The target was DNA topoisomerase (ATP-hydrolyzing) from Streptomycetaceae.

Target sequence: MIRSRLARWCGSAEKRIRGFANSMATPYGGTHEVGLREGVAAALDAYARRRGLLSAEGPDLDADRIAEGLTAVVSVKLERPEFVGATRGELGNAPVRACVAEAVREHLGTWSEENPEQAAAVVGRILRAEALD

Starting minibinder sequence: SKEYNSIEAFEVDASEEAIDELLEEIWKEAKKFKNIFEKLPEKVEEVLKKKGVKNFVGFIKTKSTLWSGEEVERTILLIFFQ

Predicted structure:
């Protein structure tokens, strides 16, 4: 079995978050995917605390449980892409992390305000999954 | 008063083959239309509703300027499952 190559591709293919940089797939992720995950977590945490679904002093929502219920595509286009390592499989532009996180946090935050029942259902699924841990 | 969440009004650059494998199932239903990109947000909602997905955020397509002055265009699709 070609375990190491298949495990990488299966791991990337099994991720529900897929990234692209200048229209090329980034199977090993990068700063755009980190930013997306951070932005989602920040928006859902803030919403959950505002609505009393999380205590102000308790832990944040579990990042793995958030990812289990999320399917996402994040595509960035920029003039000077930088990649980690010898392949173009991982985007390395540090400023892109915050750039993507801010966009996700803002828009998901707005969506949560406009769709409170659906946002509560999203958070509720995450909390129920955590309780089964 | 819709039965499903609205999709934000942003264009999605979804024609590229390397980007679209994640959405292949959704697009099976949308391939009927010649102008798929004009209808993609609506077709995404239809497919999600058909499959019983009720928690959907939509599309984000925006530009930002980095500290270097470099412009970054971001296209983001978010789908949450119940």
């Amino acid at each position: 079995m070609i375990r190491s190559r298949l495990a990488r591709w299966c791991g990337s293919a099994e991720k529900r978050i897929r990234g692209f940089a200048n229209s090329m797939a980034t199977p090993y992720g990068g700063t755009h995917e980190v930013g997306l995950r951070e932005g989602v977590a920040a928006a859902l945490d803030a919403y959950a605390r505002r609505r009393g679904l999380l205590s102000a002093e308790g832990p944040d929502l579990d990042a793995d449980r958030i990812a289990e219920g999320l399917t996402a595509v994040v595509s960035v286009k920029l003039e000077r892409p930088e990649f980690v390592g010898a392949t173009r499989g991982e985007l390395g532009n540090a400023p892109v992390r915050a750039c993507v996180a801010e966009a996700v946090r803002e828009h998901l935050g707005t969506w949560s305000e406009e769709n409170p029942e659906q946002a509560a259902a999203v958070v509720g699924r995450i909390l129920r999954a955590e309780a089964l841990d | 008063s819709k039965e499903y969440n609205s999709i934000e009004a942003f264009e999605v650059d979804a024609s590229e083959e390397a980007i679209d494998e994640l959405l292949e199932e959704i697009w099976k239903e949308a391939k009927k239309f010649k102008n798929i990109f004009e209808k993609l947000p609506e077709k995404v909602e239809e497919v999600l509703k058909k499959k019983g997905v009720k928690n959907f955020v939509g599309f984000i397509k925006t530009k930002s300027t980095l500290w270097s002055g470099e412009e970054v265009e971001r296209t983001i699709l978010l789908i949450f499952f119940q």

Every structure and binding outcome here came from computation rather than experiment.

## Step 1: p.Asn5Asp

Binder Asn5 sat in a loop, with no steady hold on the target. Checked in silico, p.Asn5Asp looked like a wash, so the starting design remained the incumbent, the best design so far. Aspartate found no steady partner either, which probably explains why the added charge mattered little.

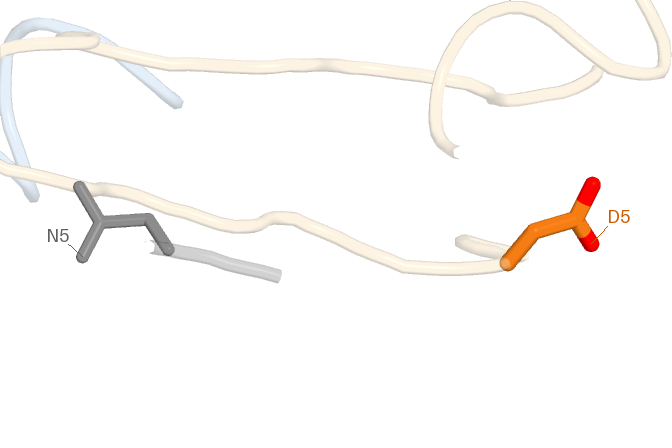
Binder p.Asn5Asp, with the old side chain gray and the new one orange; target residues, blue in close-ups, are too distant to appear here. These views use one predicted model apiece and draw its polar contacts as dashes; the text goes by what most predictions agree on, which may be fewer bonds.

## Step 2: p.Gly58Ile

Gly58, in the binder's second strand, made no lasting target contact. With p.Gly58Ile, predicted target engagement improved, and the edit was carried forward. Ile58 packed against target Trp111, plausibly covering hydrophobic surface that glycine, lacking a side chain, had left bare. Elsewhere, binder Asp20 and Glu24 gained salt bridges to target Arg16 and Arg18, respectively.

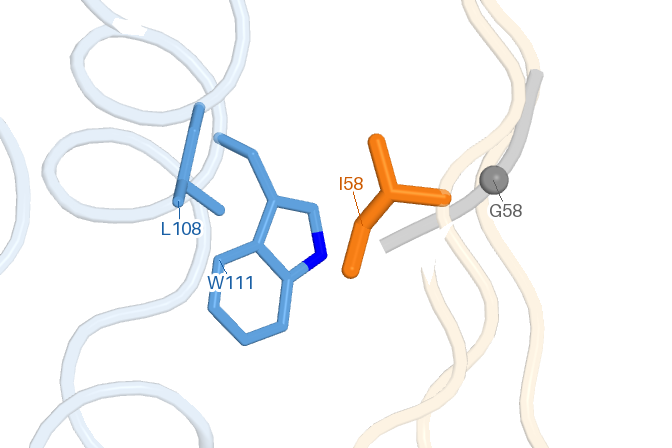
Binder p.Gly58Ile with target Leu108 and Trp111.

## Step 3: p.Leu77Phe

Leu77, in the binder's third strand, lay against target Val73 and shared backbone hydrogen bonding with it. On this prediction, p.Leu77Phe would weaken binding, so leucine stayed. Phenylalanine kept both kinds of interaction, leaving the decline unexplained by contacts, although a larger, rigid ring might fit less comfortably.

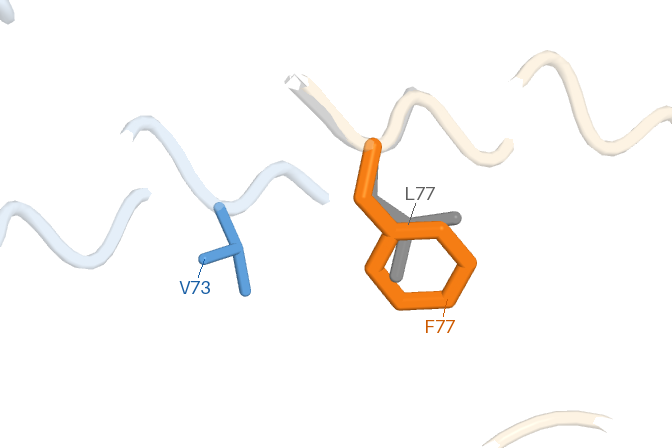
Binder p.Leu77Phe with target Val73.

## Step 4: p.Thr75His

Binder Thr75, also in the third strand, paired its backbone with that of target Ser75. In silico, p.Thr75His looked like a large upgrade and entered the incumbent. Histidine retained the pairing, while binder Leu40 gained packing against target Val73. No new histidine contact accounted for the gain, so the effect may have been indirect.

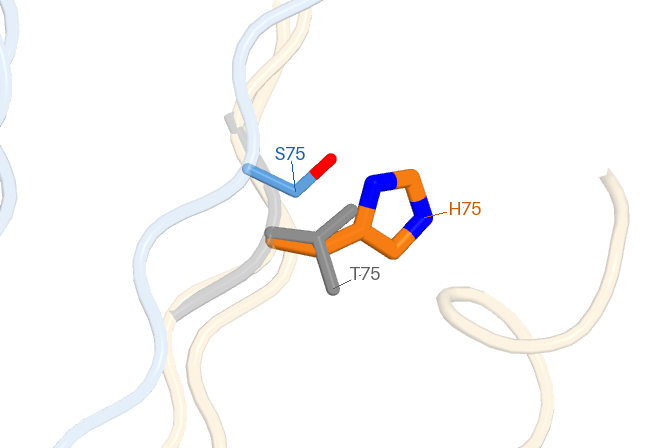
Binder p.Thr75His with target Ser75.

## Step 5: p.Leu77Lys

This edit put lysine in place of binder Leu77, the backbone and packing partner of target Val73. Predicted engagement fell far below the incumbent's, and the edit was dropped. No reliable bound arrangement emerged, so there were no contacts to inspect. A likely difficulty was the cost of taking a charged group out of water and placing it against a nonpolar surface.

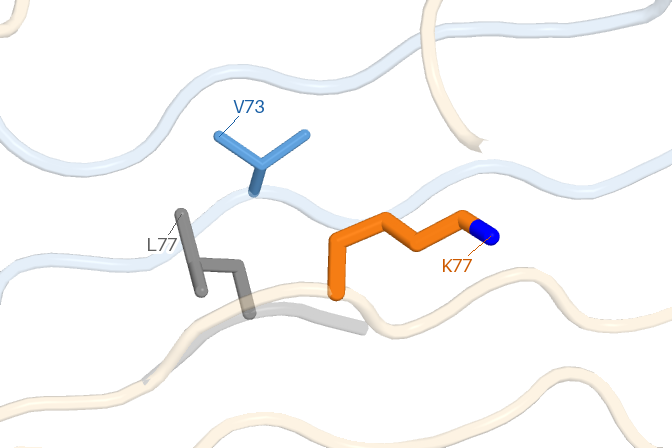
Binder p.Leu77Lys with target Val73.

## Step 6: p.Phe56Ile

Phe56, in the binder's second strand, rested against target Trp111, Gln118, Ala121 and Val122. The prediction for p.Phe56Ile was weaker binding, and phenylalanine was retained. Isoleucine still touched target Trp111 and Gln118 but lost Ala121 and Val122, suggesting that the ring's reach was needed to span this helical patch.

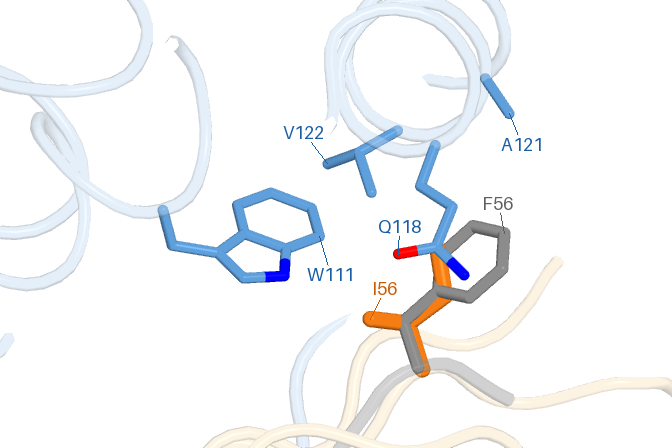
Binder p.Phe56Ile with target Trp111, Gln118, Ala121 and Val122.

## Step 7: p.Glu24Asp

Glu24, in the binder's first helix, formed a salt bridge with target Arg18. Checked computationally, p.Glu24Asp looked like a downgrade and was set aside. The bridge survived, so the contacts offered no clear cause. Aspartate is one methylene shorter and may have met the arginine with poorer geometry.

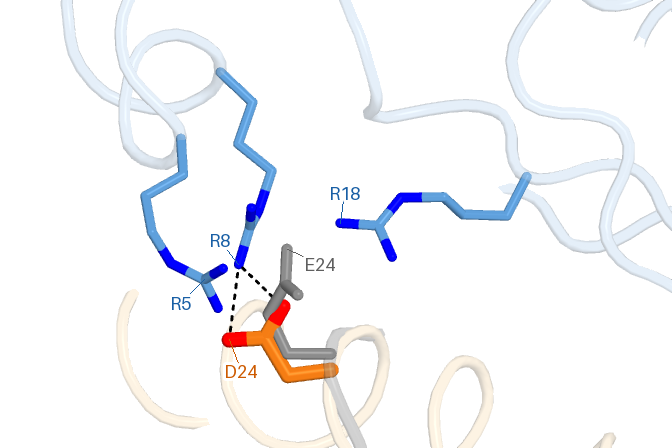
Binder p.Glu24Asp with target Arg5, Arg8 and Arg18.

## Step 8: p.Ile79Val

Ile79, in the binder's third strand, was hydrogen-bonded backbone to backbone with target Thr71. Modelled engagement dropped sharply with p.Ile79Val, and the incumbent stood. Valine kept the pairing and packed against Thr71, but binder Glu11 lost its hydrogen bond to target Gln118, and binder Leu40 left target Val73. Trimming the side chain perhaps changed how the binder settled, though the local contacts did not explain so large a loss.

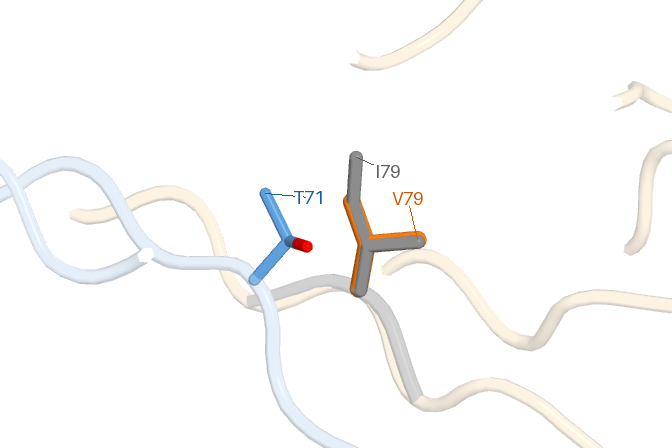
Binder p.Ile79Val with target Thr71.

## Step 9: p.Leu77Ser

Binder Leu77, still paired with and packed against target Val73, was changed to serine. On this prediction, binding would be far weaker, so the edit was discarded. Ser77 preserved the backbone bond but lost the packing, and several contacts shifted elsewhere. Together with the phenylalanine and lysine results, this suggested a need for a medium-sized aliphatic side chain: backbone pairing alone seemed insufficient.

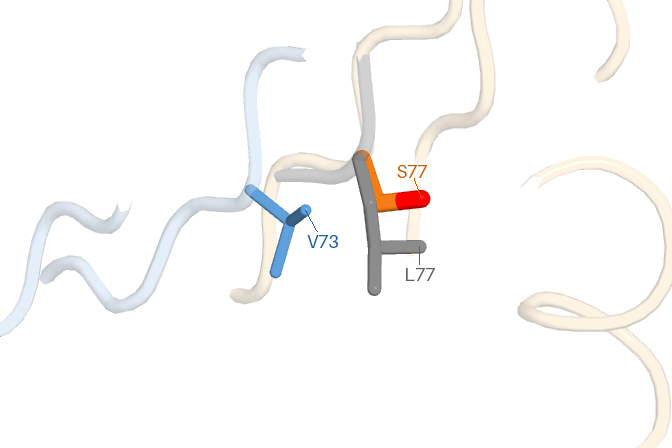
Binder p.Leu77Ser with target Val73.

## Step 10: p.Phe37Tyr

Phe37, in the binder's second helix, nestled against target Phe20, Ser23, Val73 and Ser75. In silico, p.Phe37Tyr looked like a severe downgrade and was not kept. Tyrosine only grazed target Val73 and Ser75, and nearby binder Leu40 also lost Val73. The added hydroxyl probably lacked room or a hydrogen-bonding partner, displacing the ring.

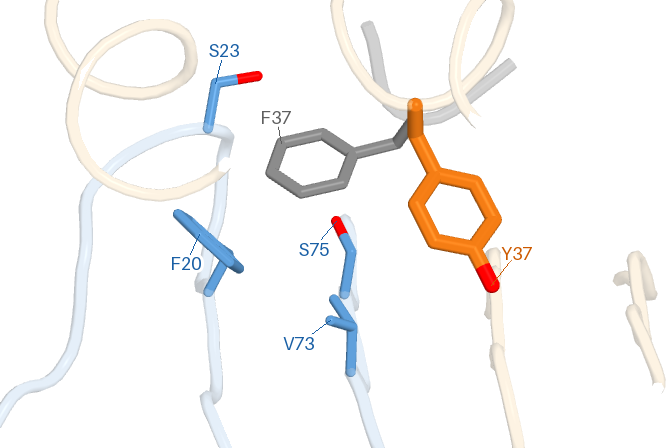
Binder p.Phe37Tyr with target Phe20, Ser23, Val73 and Ser75.

## Step 11: p.Asp20Pro

Asp20, in the binder's first helix, made a salt bridge to target Arg16. The computed effect of p.Asp20Pro was reduced engagement, leaving the incumbent unchanged. Proline held no steady contact, and binder Trp27 lost its packing with target Ala25 and Pro27. Besides removing the charge, proline may have distorted the helix, since its backbone nitrogen cannot donate a hydrogen bond.

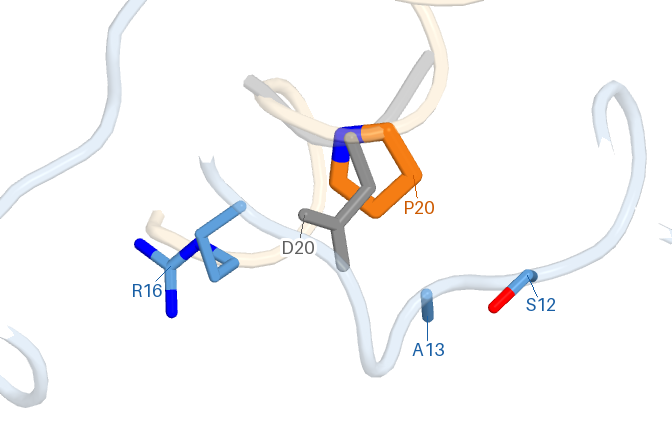
Binder p.Asp20Pro with target Ser12, Ala13 and Arg16.

## Step 12: p.Ile58Thr

In the incumbent, binder Ile58 lay against target Leu108 and Trp111. Binding was predicted to be much weaker with p.Ile58Thr, so isoleucine remained. Threonine gave up both partners and instead touched and hydrogen-bonded to target His107. The new polar interaction apparently could not repay the lost hydrophobic packing.

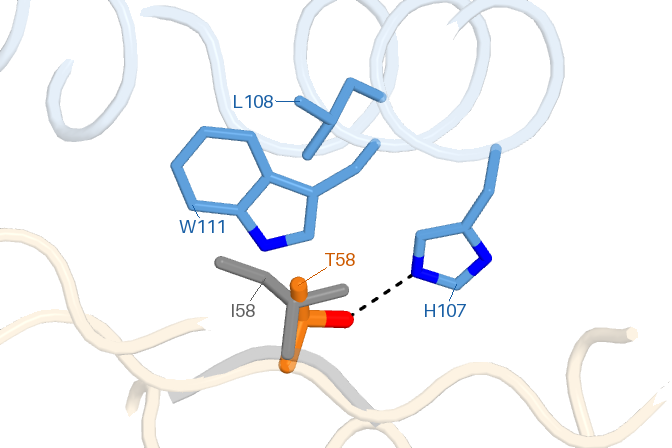
Binder p.Ile58Thr with target His107, Leu108 and Trp111.

## Step 13: p.Phe81Lys

Phe81, at the end of the binder's third strand, packed against target Gly69 and paired with its backbone. Checked in silico, p.Phe81Lys looked like an upgrade and was carried forward. Lysine kept those interactions and added a hydrogen bond from its backbone to target Arg125. That bond may have outweighed the repulsion from bringing two positive side chains close together.

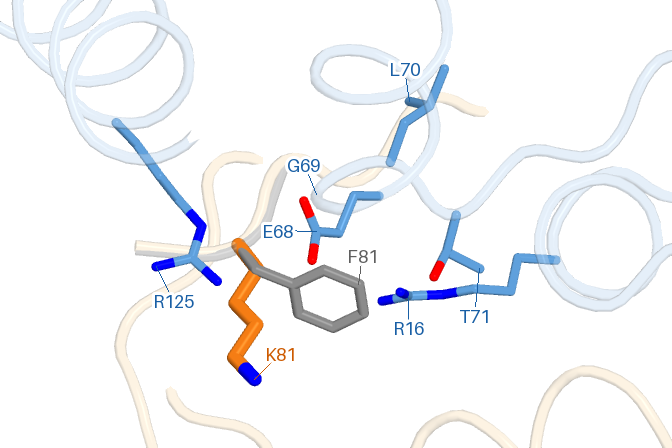
Binder p.Phe81Lys with target residues including Glu68, Gly69 and Arg125.

## Step 14: p.Trp27Glu

Trp27, in the binder's first helix, covered target Arg18, Phe20, Ala25 and Pro27. With p.Trp27Glu, predicted engagement was comparable to the incumbent's, and tryptophan stayed. Glutamate still touched target Phe20 and formed a salt bridge with Arg18, while binder Ile19 gained contact with target Arg16. Charge pairing seemingly offset the loss of broad aromatic packing.

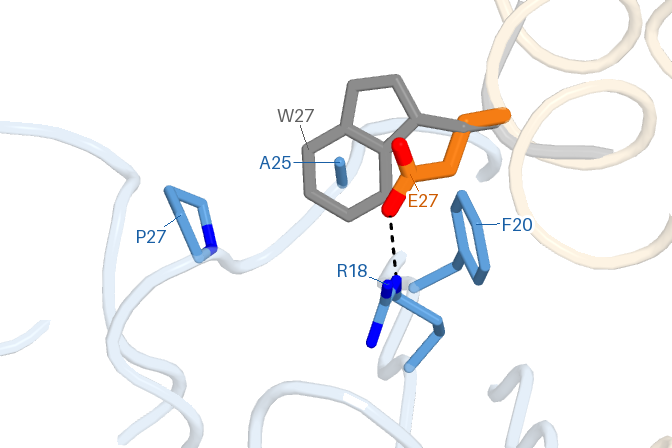
Binder p.Trp27Glu with target Arg18, Phe20, Ala25 and Pro27.

## Step 15: p.Thr62Ser

Thr62, in the binder's second strand, leaned on target His107. On this prediction, p.Thr62Ser would leave binding about the same, and it was not adopted. Serine merely brushed target Ala103 and His107, while binder Ile19 picked up target Arg16. Either threonine's methyl group contributed little, or the distant gain compensated for it.

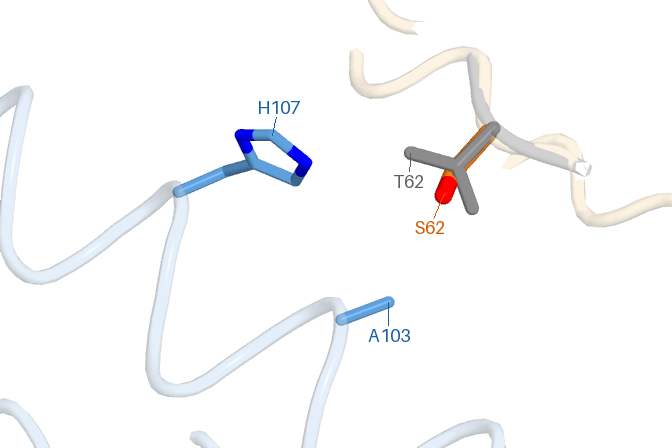
Binder p.Thr62Ser with target Ala103 and His107.

## Step 16: p.Ile58Val

Binder Ile58 now packed against target Trp111. In silico, p.Ile58Val looked like an even trade, so the incumbent held. Valine reached both Leu108 and Trp111 on the target. Because valine resembles threonine in size and shape, the contrast with step 12 suggested that nonpolar character mattered more here than exact length.

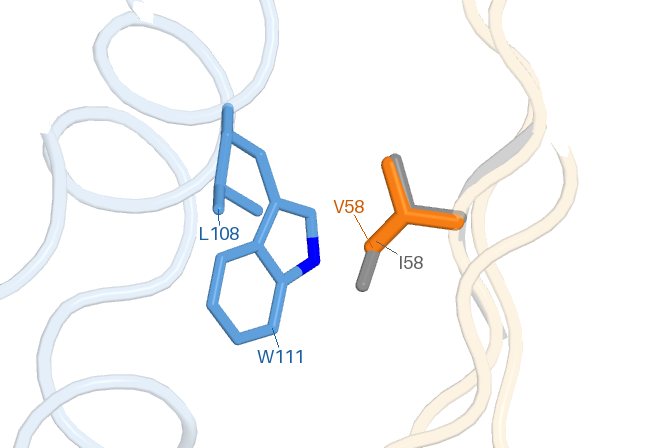
Binder p.Ile58Val with target Leu108 and Trp111.

## The resulting design

The best design overall carried p.Gly58Ile/p.Thr75His/p.Phe81Lys. It ranked far above the start in predicted binding, with a confidently modelled interface.

Final sequence: SKEYNSIEAFEVDASEEAIDELLEEIWKEAKKFKNIFEKLPEKVEEVLKKKGVKNFVIFIKTKSTLWSGEEVERHILLIFKQ

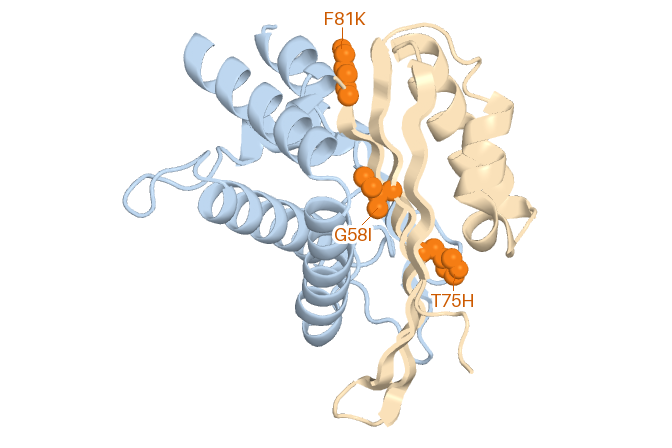
The whole final complex, with the target pale blue, the binder pale orange and side chains that differ from the start as orange spheres.

## What this target wants

The predictions favored a binder strand whose positions 73, 75, 77, 79 and 81 paired with the backbone of target Lys77, Ser75, Val73, Thr71 and Gly69. Side chains mattered even when that pairing survived: the preferred binder residues were His75, Leu77, Ile79 and Lys81. Between them, binder Ile76, Leu78 and Phe80 met hydrophobic target residues, including Val40, Leu70, Val104 and Leu108, although these binder positions were never varied.

Around the strand, the predictions favored phenylalanine at binder positions 37 and 56, and isoleucine or valine at 58 against target Trp111. Acidic binder Asp20 and Glu24 suited target Arg16 and Arg18. Binder position 27 accepted tryptophan or glutamate, and 62 threonine or serine.

The binder edits to avoid, on these predictions, were polar groups at 37, 58 or 77, an aromatic ring at 77, shorter side chains at 24, 56 or 79, and proline at 20.